Our target is a RiboL-PSP-HEPN domain-containing protein from Pseudomonadota.

Its sequence: MTDERLRIPIDDPYLHALGLAIVAFARLEWNASYCCERLEPGYIATIEPRRKTAGKIASDLVKMVAAVTDPVLRGAIAEPADEFKALVEDRNGLLHGKPATALNGDQRLFRGGHEWSIPEVNELADAFVRTSLKLNALLYNELAAL

The starting antibody Fv, with each chain numbered sequentially: VH: QVQLQQPGTDLVKPGASVKLSCKASGYTSTFLFMHWVKQRPGQGLEWIGNIILKKDRVNQNEKFKNKATLTVDKSSSTAYMHLSSLTSEDSAVYYCAIDIRALDYWGQGTTLTVSS VL: DIVMTQSQKFMSTSVGDRVSVTCKASQNIEYLVAWYQQKPGQSPKALIYSLSKRFSGVPDRFTGSGSGTDFTLTISDVQSEDLTEYFCEQTLSRPYTFGGGTKLEIK

Computed backbone of the complex, before any changes:
Amino acid sequence: MTDERLRIPIDDPYLHALGLAIVAFARLEWNASYCCERLEPGYIATIEPRRKTAGKIASDLVKMVAAVTDPVLRGAIAEPADEFKALVEDRNGLLHGKPATALNGDQRLFRGGHEWSIPEVNELADAFVRTSLKLNALLYNELAAL
Amino acid sequence: QVQLQQPGTDLVKPGASVKLSCKASGYTSTFLFMHWVKQRPGQGLEWIGNIILKKDRVNQNEKFKNKATLTVDKSSSTAYMHLSSLTSEDSAVYYCAIDIRALDYWGQGTTLTVSS
Amino acid sequence: DIVMTQSQKFMSTSVGDRVSVTCKASQNIEYLVAWYQQKPGQSPKALIYSLSKRFSGVPDRFTGSGSGTDFTLTISDVQSEDLTEYFCEQTLSRPYTFGGGTKLEIK
Repeated sequence: MTDERLRIPIDDPYLHALGLAIVAFARLEWNASYCCERLEPGYIATIEPRRKTAGKIASDLVKMVAAVTDPVLRGAIAEPADEFKALVEDRNGLLHGKPATALNGDQRLFRGGHEWSIPEVNELADAFVRTSLKLNALLYNELAAL
Repeated sequence: QVQLQQPGTDLVKPGASVKLSCKASGYTSTFLFMHWVKQRPGQGLEWIGNIILKKDRVNQNEKFKNKATLTVDKSSSTAYMHLSSLTSEDSAVYYCAIDIRALDYWGQGTTLTVSS
Repeated sequence: DIVMTQSQKFMSTSVGDRVSVTCKASQNIEYLVAWYQQKPGQSPKALIYSLSKRFSGVPDRFTGSGSGTDFTLTISDVQSEDLTEYFCEQTLSRPYTFGGGTKLEIK
């Protein structure tokens, strides 16, 4: 019995790093979606029917923040919203990475000739977690009364 | 690996302006925050603000809103901080730092001396 | 602004000791605290992020702990190169703020 998913071998540490990044991004995306919901009630119900991507959710959040009239509230949300939008670009760069053999012989994903190494994947996952926590904190503070 | 290059020193007169630079290299991310941090002699660290290198979006400590202006040249990956109306209070080491998880990578700092 | 307080500006220790540098936030910052080391004439070096995670190349003798508002950087088996200054930082919200610093000195 041959598992065709393993036809080209890939090391468990790399799969672990990729898996953590995927889960961390999912939590980030959903915290961003909840921020959208607080700013525009009913937003989450639009995601599946309108097939909204993480990129669309990020663009929507940035537009909602720009429309906030209270400058203190707008300032608090703007940075983590911009962080989320830019991190979607890096998530896409990882997921659309070109598989190739790195110099040490390992299978890795590449972006424009540059390797997504385990340390870089882990750095990206940590950035997802930090931005997720910033957005989550807004839900209990600046956005709590909405 | 991320590297940050800053000029080592600058000497200026009171009332003048200066533009400090920080050149970033060795990164793959399209999104990095470049932070500026002030340290006066014998004192702690003070956050001035940040700029997103690829997006030219600035977030700034309100304490510095009339002192510092942050910009970036995206094509050269060089961040700039313009300090205006210099006084002796502006004499300090100014660091740039790249924020991924915290301030992961630091420049060597530029020592600014404001004196007559 | 979130105030980060390092109540001890100086601490005396000896090579081989275990020492703890404390930092208190004026409000809950979750676990978004970082620690930096700064040797004289050098830029800060990142040690710890997100409460307890070490940056690459940071020795195991450096550990971060705490919760909410009370944070500790512990150095076990202090080495002579560790006798320098340490800063905490909150990374939750703007303006990002640093503790005033704690210098470790020879006893």

Every structure and binding outcome here is a computer prediction, not a measurement.

## Step 1: Positions 105 and 92

We begin with heavy-chain Y105N and light-chain L92D. Against the starting design, the predicted hold on the target is looser. Y105, in CDR-H3, only grazes target E123, and L92, in CDR-L3, grazes K134 and A137. The variant has no reliable pose, so we can't say which change hurts. We keep neither.

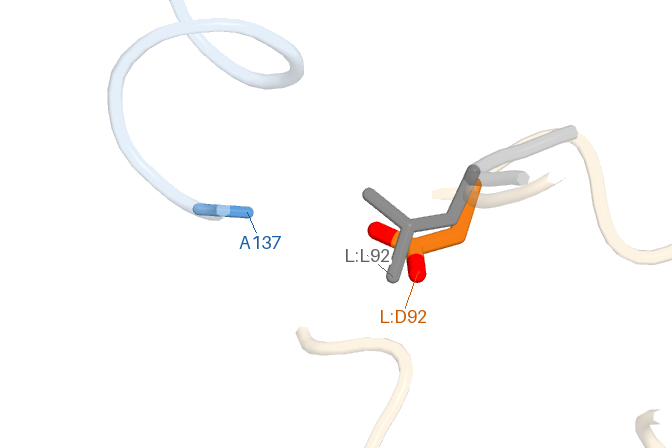
Light-chain L92D near target A137, overlaid on the earlier pose, with the old side chain gray, the new orange and the target blue. These views use one predicted model apiece and draw its polar contacts as dashes; the text follows the consensus of the predictions, so the two can differ.

## Step 2: Position 96

Light-chain Y96F is a probable impairment to binding. This CDR-L3 tyrosine rests against target E79 and hydrogen-bonds to E79 and K134. Phenylalanine lacks only the hydroxyl, yet the placement becomes uncertain, suggesting that those bonds help anchor the antibody. Tyrosine stays.

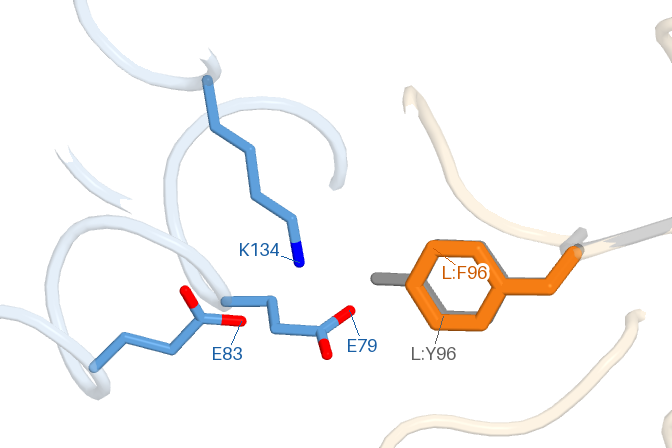
Light-chain Y96F, overlaid on the earlier pose, with target E79, E83 and K134.

## Step 3: Positions 94 and 96

After light-chain R94M and Y96P, predicted binding is worse than the starting design's. R94, also in CDR-L3, hydrogen-bonds to the backbone of target G75. Methionine can't replace that donor, and proline has neither tyrosine's aromatic ring nor its hydroxyl. No dependable pose emerges, and we can't divide the blame. Both are dropped.

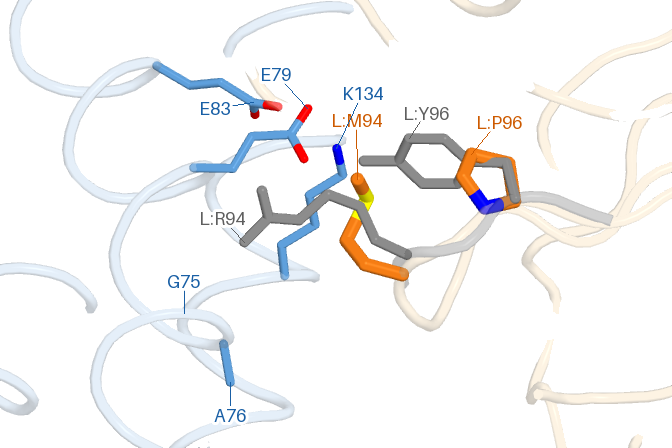
Light-chain R94M and Y96P, overlaid on the earlier pose, with target G75, E79 and K134.

## Step 4: Position 91

With light-chain T91N, the predicted hold is firmer. Threonine in CDR-L3 brushes target K134; asparagine brushes R130 too, while heavy-chain K55 comes near the like-charged target K85. These contacts don't explain the gain, but this becomes the current lead.

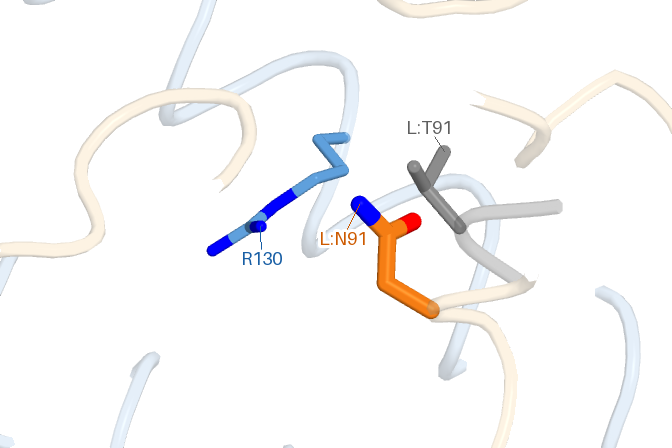
Light-chain T91N beside target R130.

## Step 5: Position 29

Heavy-chain S29F is a probable improvement, and a large one. The CDR-H1 serine offers a hydrogen bond to target D90. Phenylalanine gives that up and lies against D90, W116, E120 and E123. Remember that even acidic side chains have carbon stems a ring can cover, and that broader fit likely drives the gain. Heavy-chain T28 also gains a hydrogen bond to target E120, and T30 settles against A86 and E89. We carry F29 forward.

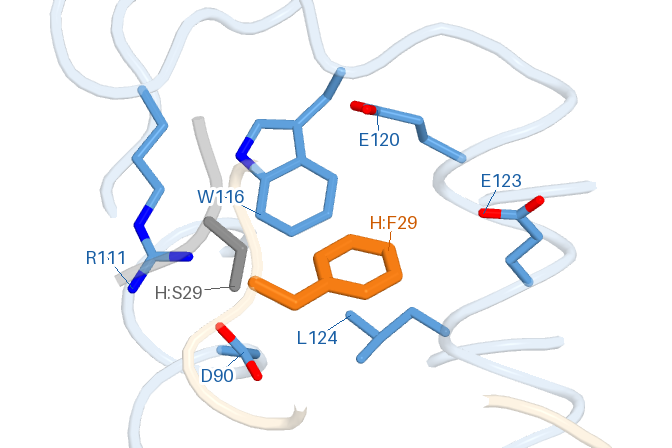
Heavy-chain S29F among target D90, W116, E120 and E123.

## Step 6: Positions 33 and 31

After heavy-chain F33W and light-chain Y31A, predicted binding is better than the current lead's. In CDR-H1, F33 touches target E83; tryptophan spans E79, D82 and E83, and its ring NH suits the new hydrogen bond to E83. In CDR-L1, alanine gives up tyrosine's contact with target L133. Elsewhere, heavy-chain F31 reaches target L124, and heavy-chain D104 is no longer close to the like-charged E123. Tryptophan is a tempting explanation, but neither change is tested alone. We keep both.

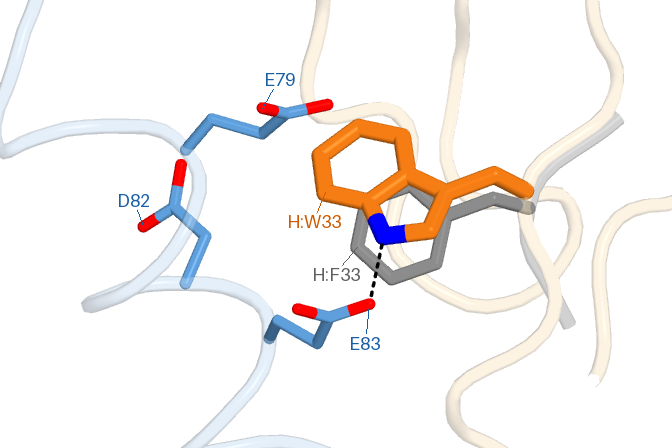
Heavy-chain F33W against target E79, D82 and E83.

## Step 7: Position 100

Judged against the current lead, heavy-chain I100M has a predicted hold neither firmer nor looser. Both hydrophobic side chains lean on target E123 from CDR-H3, so their exact shape seems to matter little. Isoleucine stays.

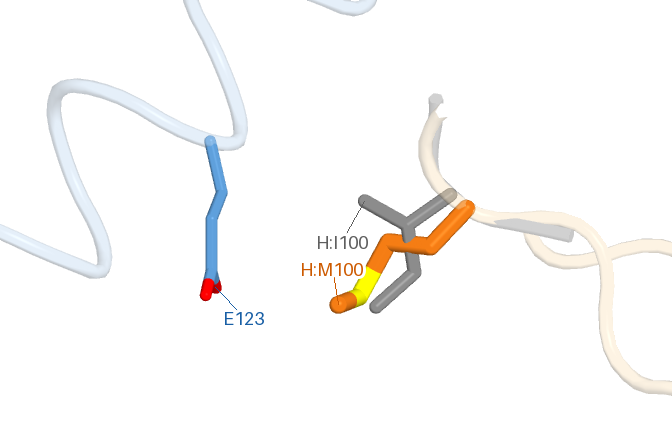
Heavy-chain I100M beside target E123.

## Step 8: Position 101

For heavy-chain R101H, the prediction is impaired binding. This CDR-H3 arginine forms salt bridges with target E123 and D126. Histidine still touches both, hydrogen-bonds to D126 and keeps a backbone hydrogen bond with R130. But it is shorter and mostly neutral, and losing the salt bridges probably accounts for the decline. We keep arginine.

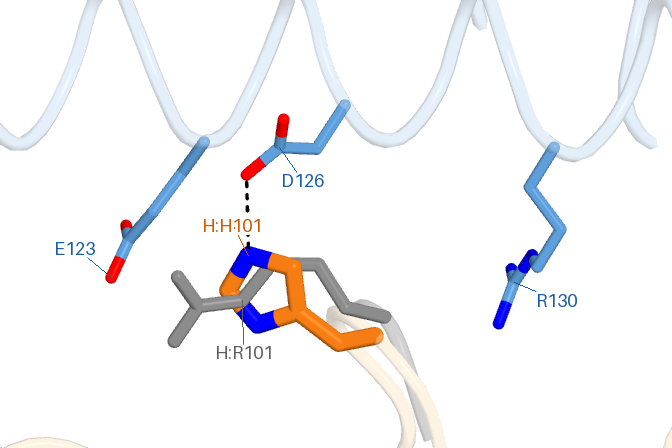
Heavy-chain R101H with target E123, D126 and R130.

## Step 9: Position 32

After light-chain L32W, predicted binding is far worse than the current lead's. The CDR-L1 leucine sits against target R130 and L133; tryptophan trades L133 for K134. Across the interface, heavy-chain T30 loses its packing with target A86 and E89, and F31 loses L124. Despite new polar contacts elsewhere, the bulky ring seems to unseat the antibody. Leucine stays.

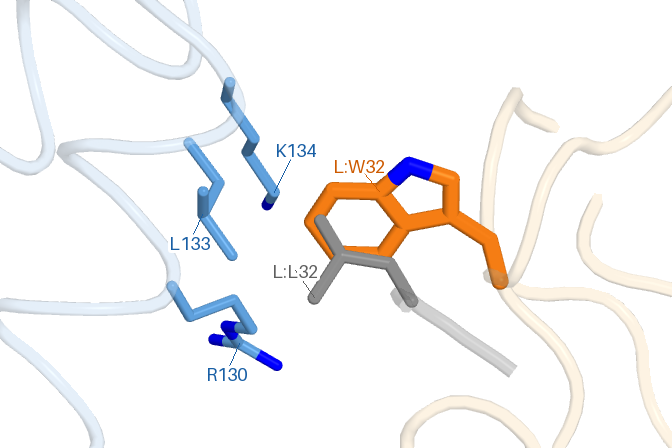
Light-chain L32W with target R130, L133 and K134.

## Step 10: Positions 52 and 92

Heavy-chain I52A with light-chain L92R gives a looser predicted hold. In CDR-H2, alanine loses isoleucine's contact with target D82. Arginine abandons leucine's packing on target K134 and A137 for a salt bridge with E142, and heavy-chain W33 loses its packing on E79 and E83. The new charge pair may not repay the lost fit, though we can't separate the changes. Neither is kept.

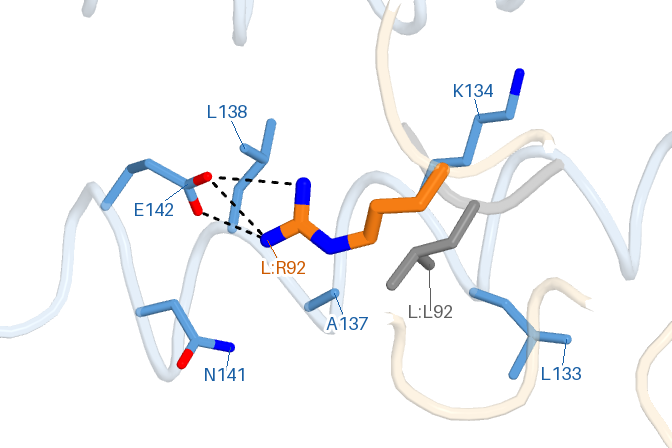
Light-chain L92R with target K134, A137 and E142.

## Step 11: Position 31

Heavy-chain F31K is a probable impairment, and a severe one. The CDR-H1 ring covers a hydrophobic patch of target A86, L87, L124 and A127, while its backbone hydrogen-bonds to D90. Lysine retains only A86 and L87. It likely fills the patch poorly, and its charge is ill suited to those neighbors. Phenylalanine stays.

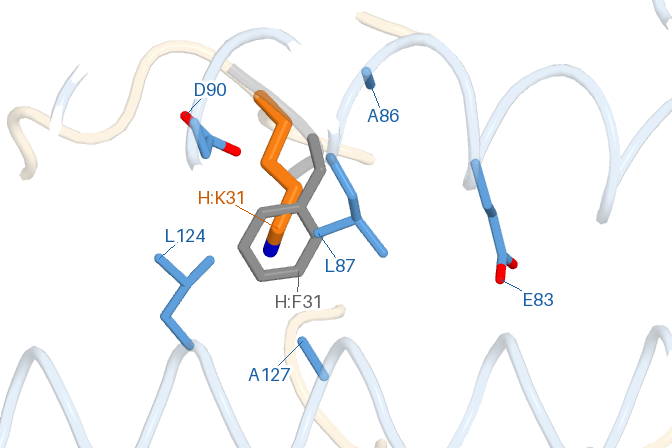
Heavy-chain F31K among target A86, L87, D90, L124 and A127.

## Step 12: Position 30

After heavy-chain T30S, predicted binding is on par with the current lead's. Serine loses contact with target A86 and switches its side-chain hydrogen bond from D90 to E89, keeping the backbone bond with D90. Either small hydroxyl residue seems to serve in this part of CDR-H1. We stay with threonine.

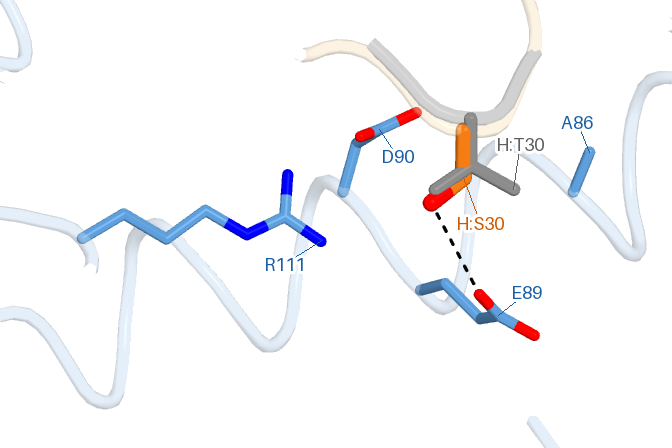
Heavy-chain T30S with target A86, E89 and D90.

## Step 13: Positions 57 and 59

With heavy-chain R57S and N59F, both in CDR-H2, the predicted hold is firmer than the current lead's. Serine replaces arginine's salt bridge to target D82 with a hydrogen bond. Where asparagine touches just E79, phenylalanine spreads over A78, E79 and D82. Wider coverage of this helix may outweigh the lost charge pair, but the credit belongs to the two changes together. Both go forward.

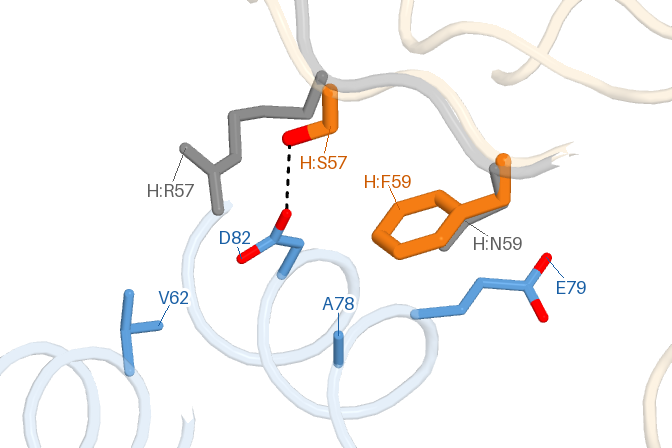
Heavy-chain R57S and N59F with target A78, E79 and D82.

## Step 14: Position 102

Heavy-chain A102G is a probable wash for binding. Both residues only skim target R130 from CDR-H3, so the methyl group apparently contributes little. The current lead stands.

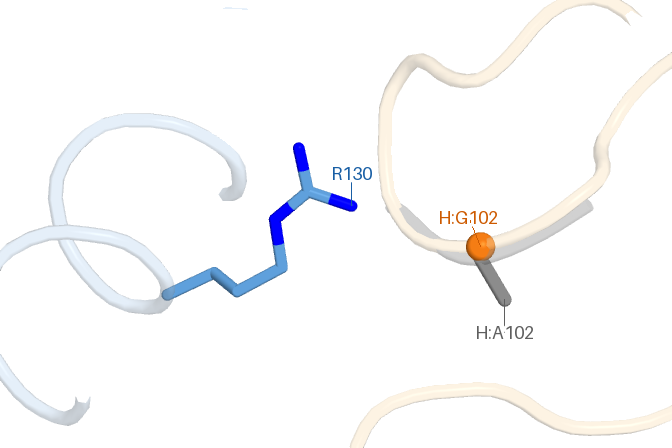
Heavy-chain A102G near target R130.

## Step 15: Positions 31 and 96

After heavy-chain F31V and light-chain Y96F, predicted binding is far worse than the current lead's. Valine is hydrophobic but short, and makes no lasting contact with the patch F31 covers. F96 still touches target E79, but loses the hydrogen bonds to E79 and K134. We've already seen each position suffer when changed alone, so both probably contribute. We keep neither.

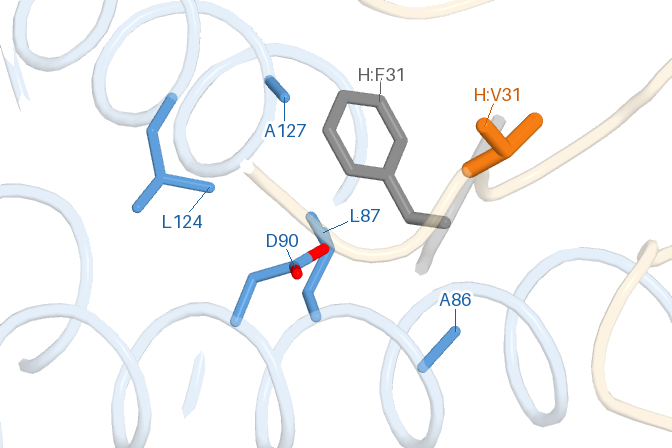
Heavy-chain F31V with target A86, L87, L124 and A127.

## What this target wants

The best design comes from step 13, with heavy-chain S29F, F33W, R57S and N59F, and light-chain Y31A and T91N. It has a confidently modelled interface and is predicted to bind far better than the start.

Its sequence: VH: QVQLQQPGTDLVKPGASVKLSCKASGYTFTFLWMHWVKQRPGQGLEWIGNIILKKDSVFQNEKFKNKATLTVDKSSSTAYMHLSSLTSEDSAVYYCAIDIRALDYWGQGTTLTVSS VL: DIVMTQSQKFMSTSVGDRVSVTCKASQNIEALVAWYQQKPGQSPKALIYSLSKRFSGVPDRFTGSGSGTDFTLTISDVQSEDLTEYFCEQNLSRPYTFGGGTKLEIK

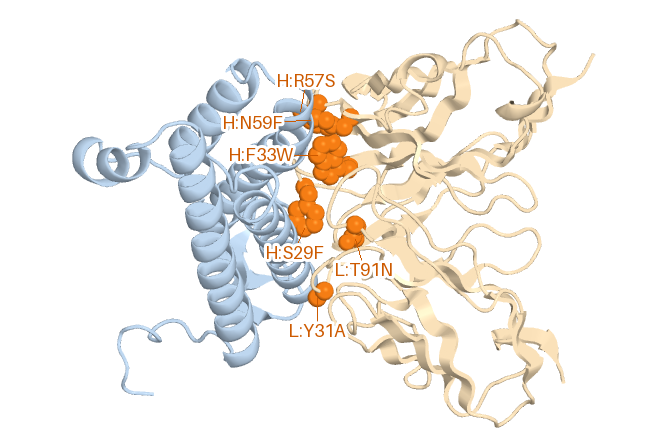
The final complex, with the target pale blue, the antibody pale orange and the changed side chains as orange spheres.

So what do the predictions favor? First, aromatic rings on the heavy chain: F29 against target W116 and its neighbors, and F31 on the patch around L87 and L124. W33 and F59, along the helix bearing E79, are also favored, though each arrives with a companion change.

Second, well-placed polar groups: heavy-chain R101 pairing with target E123 and D126, and the light-chain Y96 hydroxyl linking E79 and K134. Light-chain N91 helps for reasons that remain unclear. There is some freedom at heavy-chain 30, 100 and 102, where conservative swaps make little difference.

Finally, the predictions argue against a charged or small side chain at heavy-chain 31, tryptophan in place of leucine at light-chain 32 and, more tentatively, either charge at light-chain 92. This site is rich in acids, but the favored design meets them with close packing as well as positive charge.